Nanobody substitutions against a MarR family regulator

The target is a DNA-binding MarR family transcriptional regulator from Sphingomonadales: MTDLDQLSTEFGSLFLRMHRLLDRRMSASGASFARTKLLMYVHRHGPARAADIAELFSLAPRTVTEALDGMERDGLVVREPDARDRRVKRISITPAGKRAIETTEPIRARLVELIFGTLDVQERAQLSGIVEKLAVAVAREEGDAGLACSAPEQG

The starting binder is a nanobody, numbered sequentially along its chain: QVQLVESGGGPVEAGGSLRLSCAASGRGFHLSDIAWFRQAPGKEREFLSVLLRAVGGASIADSVKGRFTMSRDPAKITVYLQMNGLKPEDTAVYYCAAVLTGFGGVTSPDDDYTDWGQGTQVTVSS

In silico complex, binder last:
């Protein structure tokens, strides 16, 4: 029986290897995993400020600025002055940015099929249950960093 | 396939407070991005706040920053929207929504939020 340390190491190693594989496949197609992640956020929740993006993703401001500069040069996002404070810039996705997200989806979907498609229906259900159990444990240990917690309503 | 039910809406006087609850059931809630939206009559749906699971962060829209706060109960499948200093222009139907983010936070390009509650009405009187 594998102890908890070995199980944790195996799970972490698998996740990192899958993440690197996806990133390499996206890079071979001219995409970027990091860029796509930022584009999805801007797509869903824009217009957004670079400072808020940096805080939300726990990234250094320079890292976010460099990524946004590149995406703007490539026509994937636009920066516009905030109507209330012209010193503040807000980032919005462009039609080209939306198409860039669409270009990466077949890459992601193919890898998901190749890897998770090795499991049968019962194995997928078991794995899903295990993942949910671990997700609950992780959520309890994380707390609500960056969120204010109201006094809970008692039943 | 997360099922979401909002509650806690109702009438409130200007300056008052409400706490909205989004109760979740079904698989994937702890792995989903959870957001609050609102829609006033005749207006487009407005994003208010989001909890991003894959990156561990949270954000709130500038229009309500300082007045609205998103939180969750770590022991329950529930997210909250605390709304303080309410104004008549906050009158809207409030929705919570969920999307299961993909590998490392990347989702399908056609994915808006995939699971929505039925909404809860907030009416702020002057």
């Amino acid at each position: 029986m594998t102890d908890l340390d070995q199980l944790s190491t195996e799970f972490g190693s698998l996740f990192l290897r899958m993440h690197r594989l996806l990133d390499r496949r996206m890079s071979a197609s001219g995409a970027s995993f990091a860029r796509t992640k930022l584009l999805m956020y801007v797509h869903r929740h824009g217009p957004a400020r670079a400072a808020d993006i940096a805080e939300l993703f726990s990234l250094a401001p320079r890292t976010v600025t460099e990524a946004l500069d590149g995406m703007e040069r490539d026509g994937l996002v636009v920066r516009e002055p905030d109507a209330r404070d012209r010193r503040v810039k807000r980032i919005s996705i462009t039609p080209a940015g939306k198409r860039a997200i669409e270009t990466t989806e077949p890459i992601r979907a193919r890898l998901v099929e190749l890897i998770f498609g090795t499991l049968d229906v019962q194995e997928r259900a078991q794995l899903s249950g295990i993942v949910e159990k671990l997700a609950v444990a992780v959520a309890r240990e994380e707390g609500d960093a960056g969120l204010a917690c109201s006094a809970p309503e008692q039943g | 396939q997360v099922q979401l039910v909002e509650s806690g809406g109702g009438p409130v006087e200007a300056g008052g407070s409400l706490r909205l609850s989004c109760a979740a059931s079904g698989r994937g809630f702890h792995l989903s991005d959870i957001a609050w939206f609102r829609q006033a009559p005749g207006k487009e749906r407005e994003f208010l706040s989001v909890l991003l699971r894959a990156v561990g962060g949270a954000s709130i829209a500038d229009s309500v920053k300082g007045r609205f706060t998103m939180s969750r109960d770590p022991a329950k499948i529930t997210v909250y929207l605390q709304m303080n200093g309410l104004k008549p222009e906050d009158t809207a139907v409030y929705y919570c929504a969920a999307v299961l983010t993909g590998f490392g936070g990347v989702t399908s390009p056609d994915d808006d939020y995939t699971d929505w509650g039925q909404g809860t009405q907030v009416t702020v009187s002057s």

All structures and binding effects here come from computed models of the complex and their interface scores, not from measurements.

What does F103Y do? In the binder's CDR3, F103 rests against target residues M18, H19 and L22. The variant scores below the starting design, which remains the current lead. The tyrosine hydrogen bonds to H19 and touches L22 and F33, but the pose shifts and contact with M18 is lost. The added hydroxyl may be hard to fit into this largely nonpolar spot.

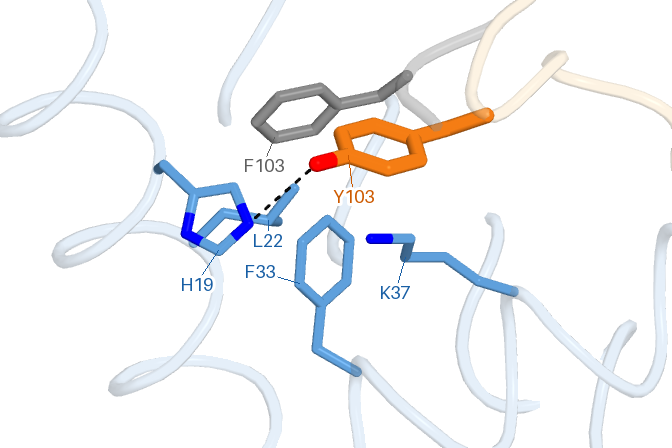
F103Y is shown near target H19, L22, F33 and K37, with the old side chain gray, the new one orange and target residues blue. Each close-up shows one of several predicted models, with close polar atoms joined by dashes; some don't hold up in repeat predictions, and the text doesn't count them.

How does S108P fare? This CDR3 serine only grazes the target's M40 and E105. The variant scores about level with the current lead. Proline keeps a faint contact with E105, and its rigid ring seems to be tolerated without adding anything.

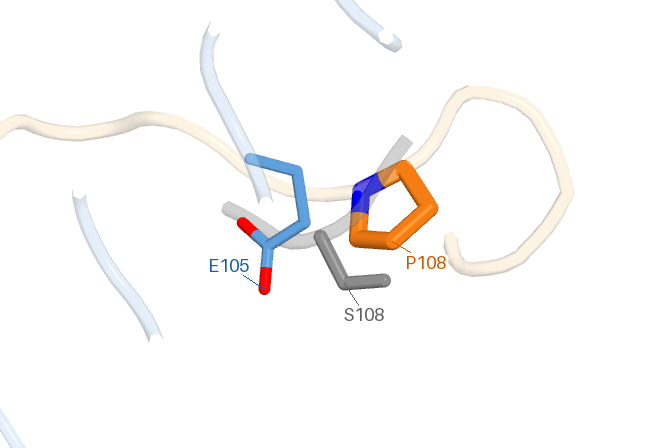
S108P is shown with target E105.

Can F103Q stand in for the ring that meets the target's M18, H19 and L22? The variant is a far poorer predicted binder. It has no reliably modelled pose, so its contacts cannot be read. A flexible, polar amide is probably a poor substitute for a ring against methionine and leucine.

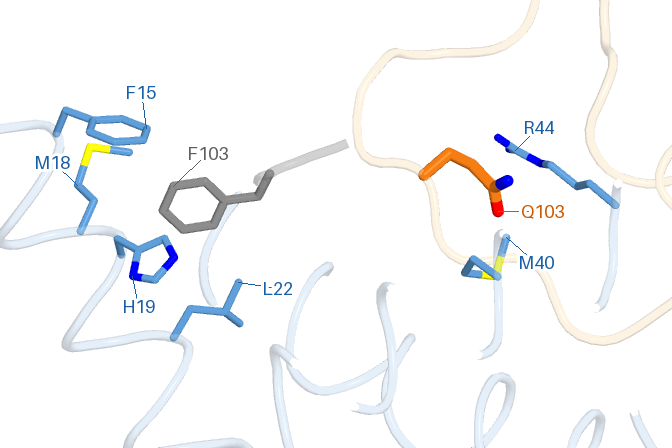
F103Q is overlaid on the earlier pose, near target M18, H19 and L22.

What about F103S, a small side chain at the same site? It scores far below the current lead, again without a dependable pose. Serine would leave most of the ring's space empty and offer the target's L22 little nonpolar surface.

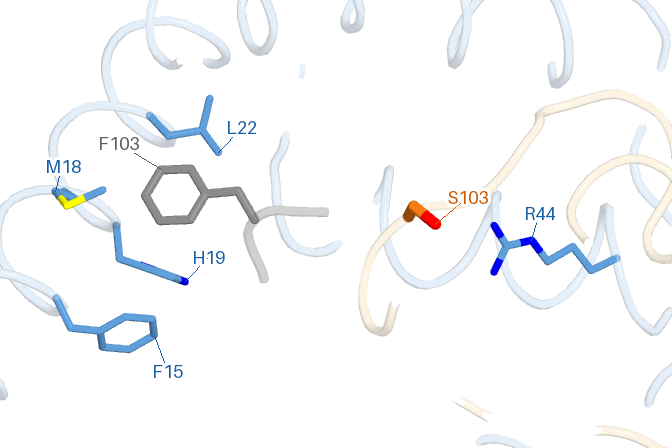
F103S is overlaid on the earlier pose, with target F15, M18, H19 and L22.

How does F103K compare, with a long, charged side chain replacing that ring? This is a much poorer predicted binder, and its placement on the target is uncertain. Lysine has a hydrocarbon stem, but it lacks a flat face, and its charge would probably be costly to bury.

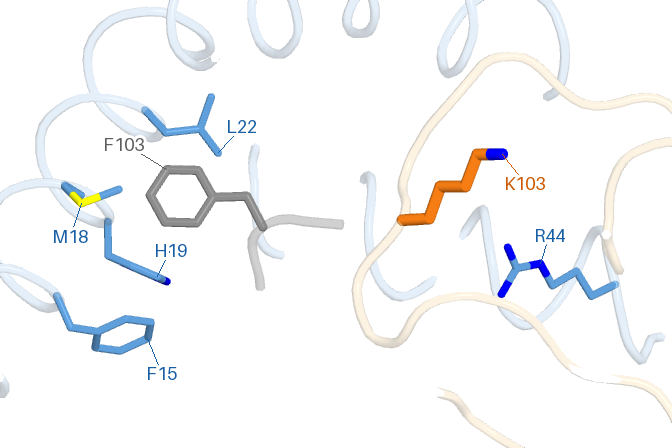
F103K is overlaid on the earlier pose, beside target M18, H19, L22 and R44.

What follows from G28I in CDR1, where the glycine backbone hydrogen bonds to the target's E132? The score is essentially unchanged. Isoleucine only brushes E132, and the bond from binder R27 to target S128 also goes, while binder V106 gains a backbone bond to target R108. These losses and gains may offset each other.

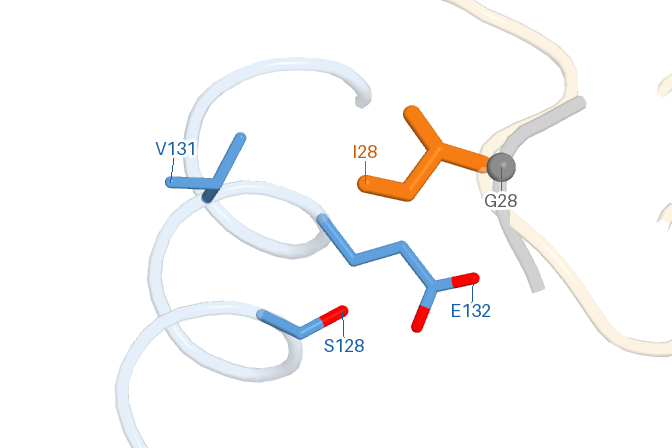
G28I is shown with target S128, V131 and E132.

Does R53W matter, given that this CDR2 arginine has no lasting contact with the target? The variant scores about the same as the current lead. Tryptophan finds no steady partner either, which likely explains why so different a side chain has so little effect.

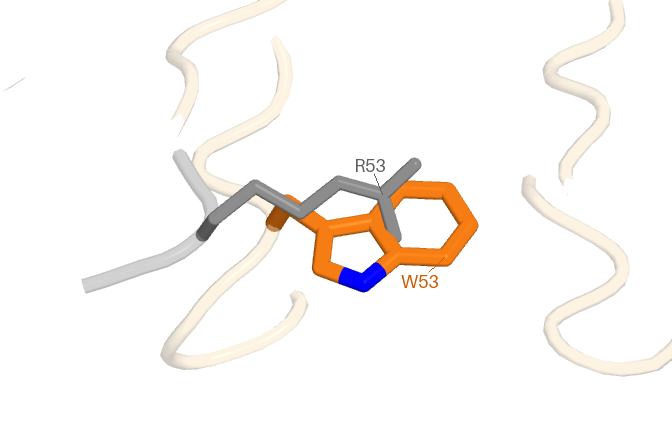
R53W is shown with no target residue close enough to draw.

What happens with L31F, at a CDR1 leucine that leans on the target's A135? Predicted binding stays about where it was. The ring reaches V131 as well as A135, but contacts slip elsewhere, including the bond from binder G28 to target E132. This small nonpolar patch appears to accept either side chain.

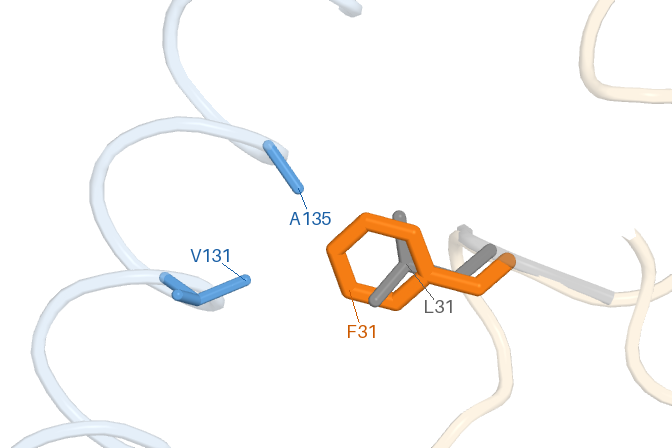
L31F is shown with target V131 and A135.

How does F103R behave in place of the ring against the target's M18, H19 and L22? It scores far below the current lead and yields no trustworthy pose. Arginine has a flat end group, but a charged one. Taken together, the substitutions here suggest a need for an uncharged aromatic ring, preferably without a hydroxyl.

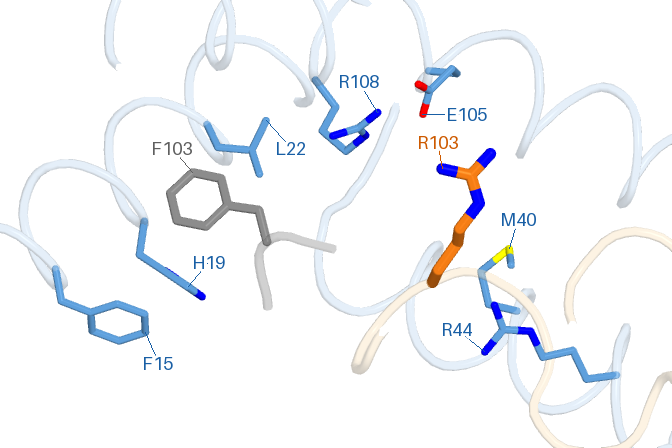
R103 of the F103R variant is overlaid on the earlier pose, near target H19, L22, R44 and R108.

What does D33N change, at a CDR1 aspartate that just reaches the target's R44? The variant is a poorer predicted binder. Asparagine makes no steady contact with the target. It has nearly the same shape but no charge, so the cost may be a lost attraction to R44, although so faint a contact leaves this uncertain.

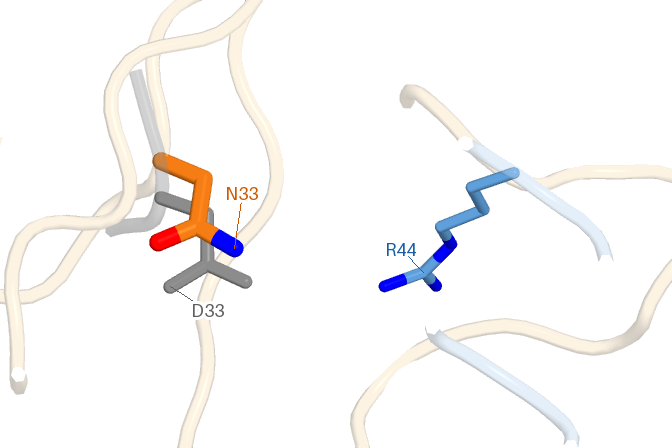
D33N is shown with target R44.

What is the effect of Y113F, where the CDR3 tyrosine hydrogen bonds to the target's H45? The variant and the current lead score much alike. Phenylalanine cannot make that bond, but it lies against both R44 and H45. Ring contact seems to be enough here.

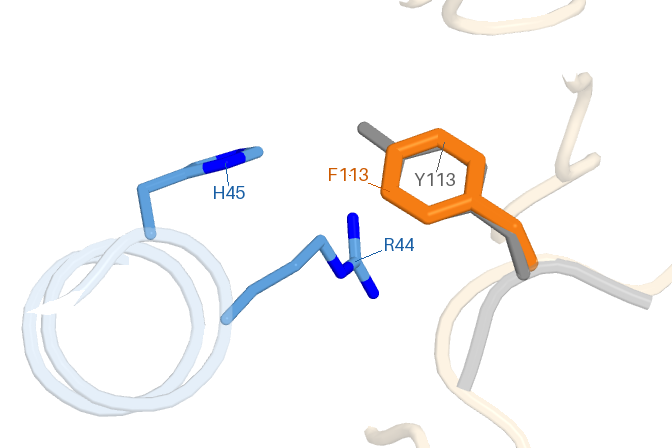
Y113F is shown with target R44 and H45.

How does L52Y fare in CDR2, where leucine nestles against the target's Y41, L56 and F57? There is no clear change in predicted binding. The pose shifts, the tyrosine touches H45 instead, and binder P74 meets target G143. The larger side chain apparently trades one set of contacts for another.

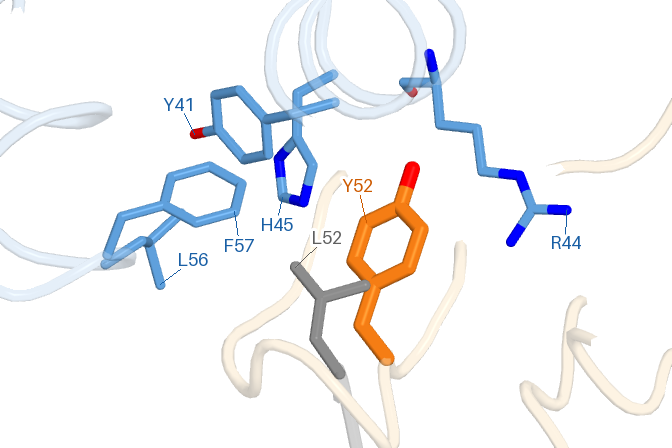
L52Y is shown with target Y41, R44, H45, L56 and F57.

What about Y113T, which puts a short, hydroxyl-bearing side chain in place of the tyrosine bonded to target H45? It scores below the current lead. Threonine holds no steady contact, the pose shifts, and binder P109 leaves target I101 and E102. Since phenylalanine is tolerated, the reach and surface of the ring probably matter more than the hydroxyl.

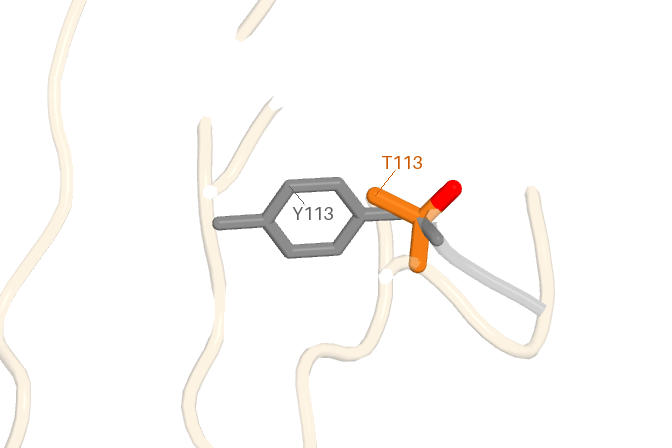
Y113T is shown on the new pose, with no target residue close enough to draw.

What does G104Y do, at a CDR3 glycine that only skims the target's F33 and K37? The variant scores above the starting design and becomes the current lead. The tyrosine fits against M26, F33, T36, K37, M40 and R108. The pose shifts too, with the binder's F103 leaving target M18 and H19 and gaining F33. The ring likely fills a hollow that glycine left empty, lined by methionines, an aromatic ring and the stems of basic side chains.

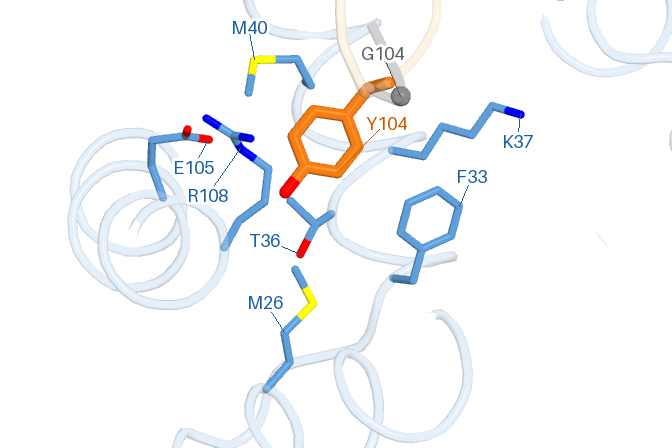
G104Y is shown with target M26, F33, T36, K37, M40 and R108.

How does Y104Q compare, exchanging the ring in that hollow for an amide? It is a far poorer predicted binder than the current lead, so Y104 stays. Glutamine retains only a glancing contact with the target's R108, and the pose shifts. This supports the idea that the site rewards broad aromatic packing rather than just any side chain.

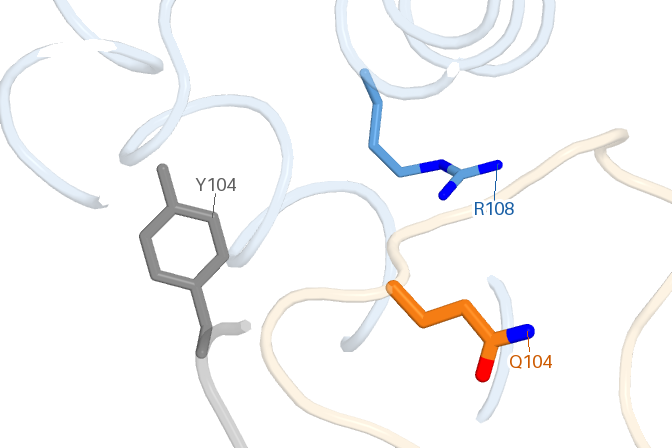
Y104Q is shown with target R108.

What does S108N do alongside Y104, now that the binder's S108 rests against the target's R44? The variant scores far above the current lead and replaces it. N108 makes a backbone hydrogen bond to R44. Elsewhere, binder S59 bonds to target Y41, binder F47 touches H45 and binder R27 touches E132. Asparagine may favor a loop shape that seats the whole nanobody better, but a backbone bond does not by itself explain why this side chain helps.

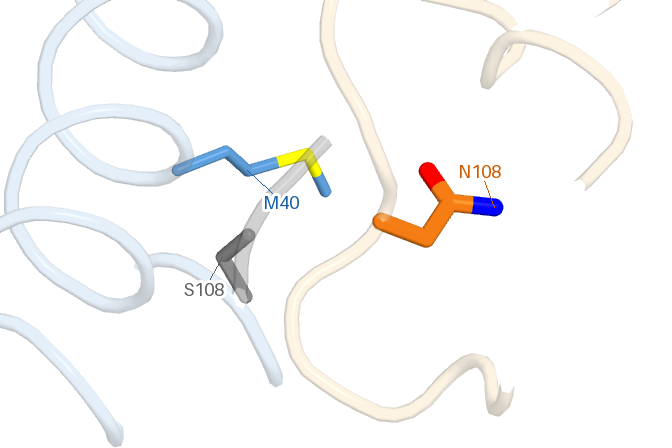
S108N is shown with target M40.

The best design overall is G104Y+S108N, a far better predicted binder than the start, with a confidently modelled interface: QVQLVESGGGPVEAGGSLRLSCAASGRGFHLSDIAWFRQAPGKEREFLSVLLRAVGGASIADSVKGRFTMSRDPAKITVYLQMNGLKPEDTAVYYCAAVLTGFYGVTNPDDDYTDWGQGTQVTVSS

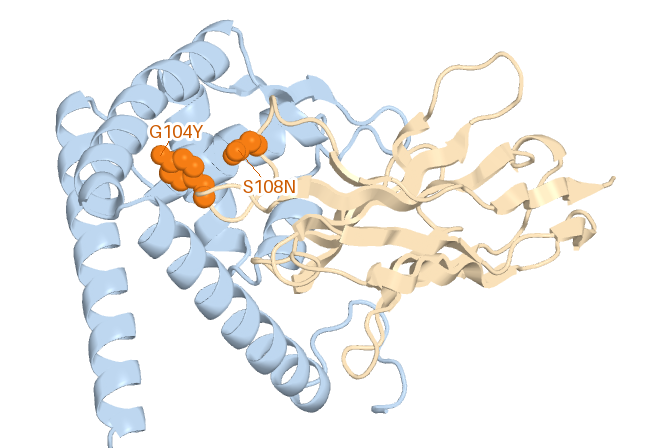
The whole final complex is shown with the target pale blue, the binder pale orange and the side chains that differ from the start as orange spheres.

The predictions favor an interface built around two neighboring aromatic rings in CDR3. The binder's F103 lies against target L22, F33 and R108, and its Y104 occupies the site formed by M26, F33, T36, K37, M40 and R108. Just beyond them, asparagine is favored at binder position 108, in a stretch where N108, P109 and D111 all make backbone hydrogen bonds to the target's R44. The variants on the starting design also favor an aspartate at binder position 33 and an aromatic ring, either tyrosine or phenylalanine, at 113.

Around this core, the binder's L52 and V55 cover the target's Y41, L56 and F57, while its H30 and L31 cover V131, A135, V136 and A139. Salt bridges join binder D62, K65 and R72 to target R90, D52 and E142, respectively, though no variant tests them. Binder positions 28, 31, 52 and 53 each accept the bulkier residue tried, without predicted gain. The changes to avoid, on these predictions, are polar or charged replacements for F103, glutamine or a return to glycine at 104, asparagine at 33, and a short side chain such as threonine at 113.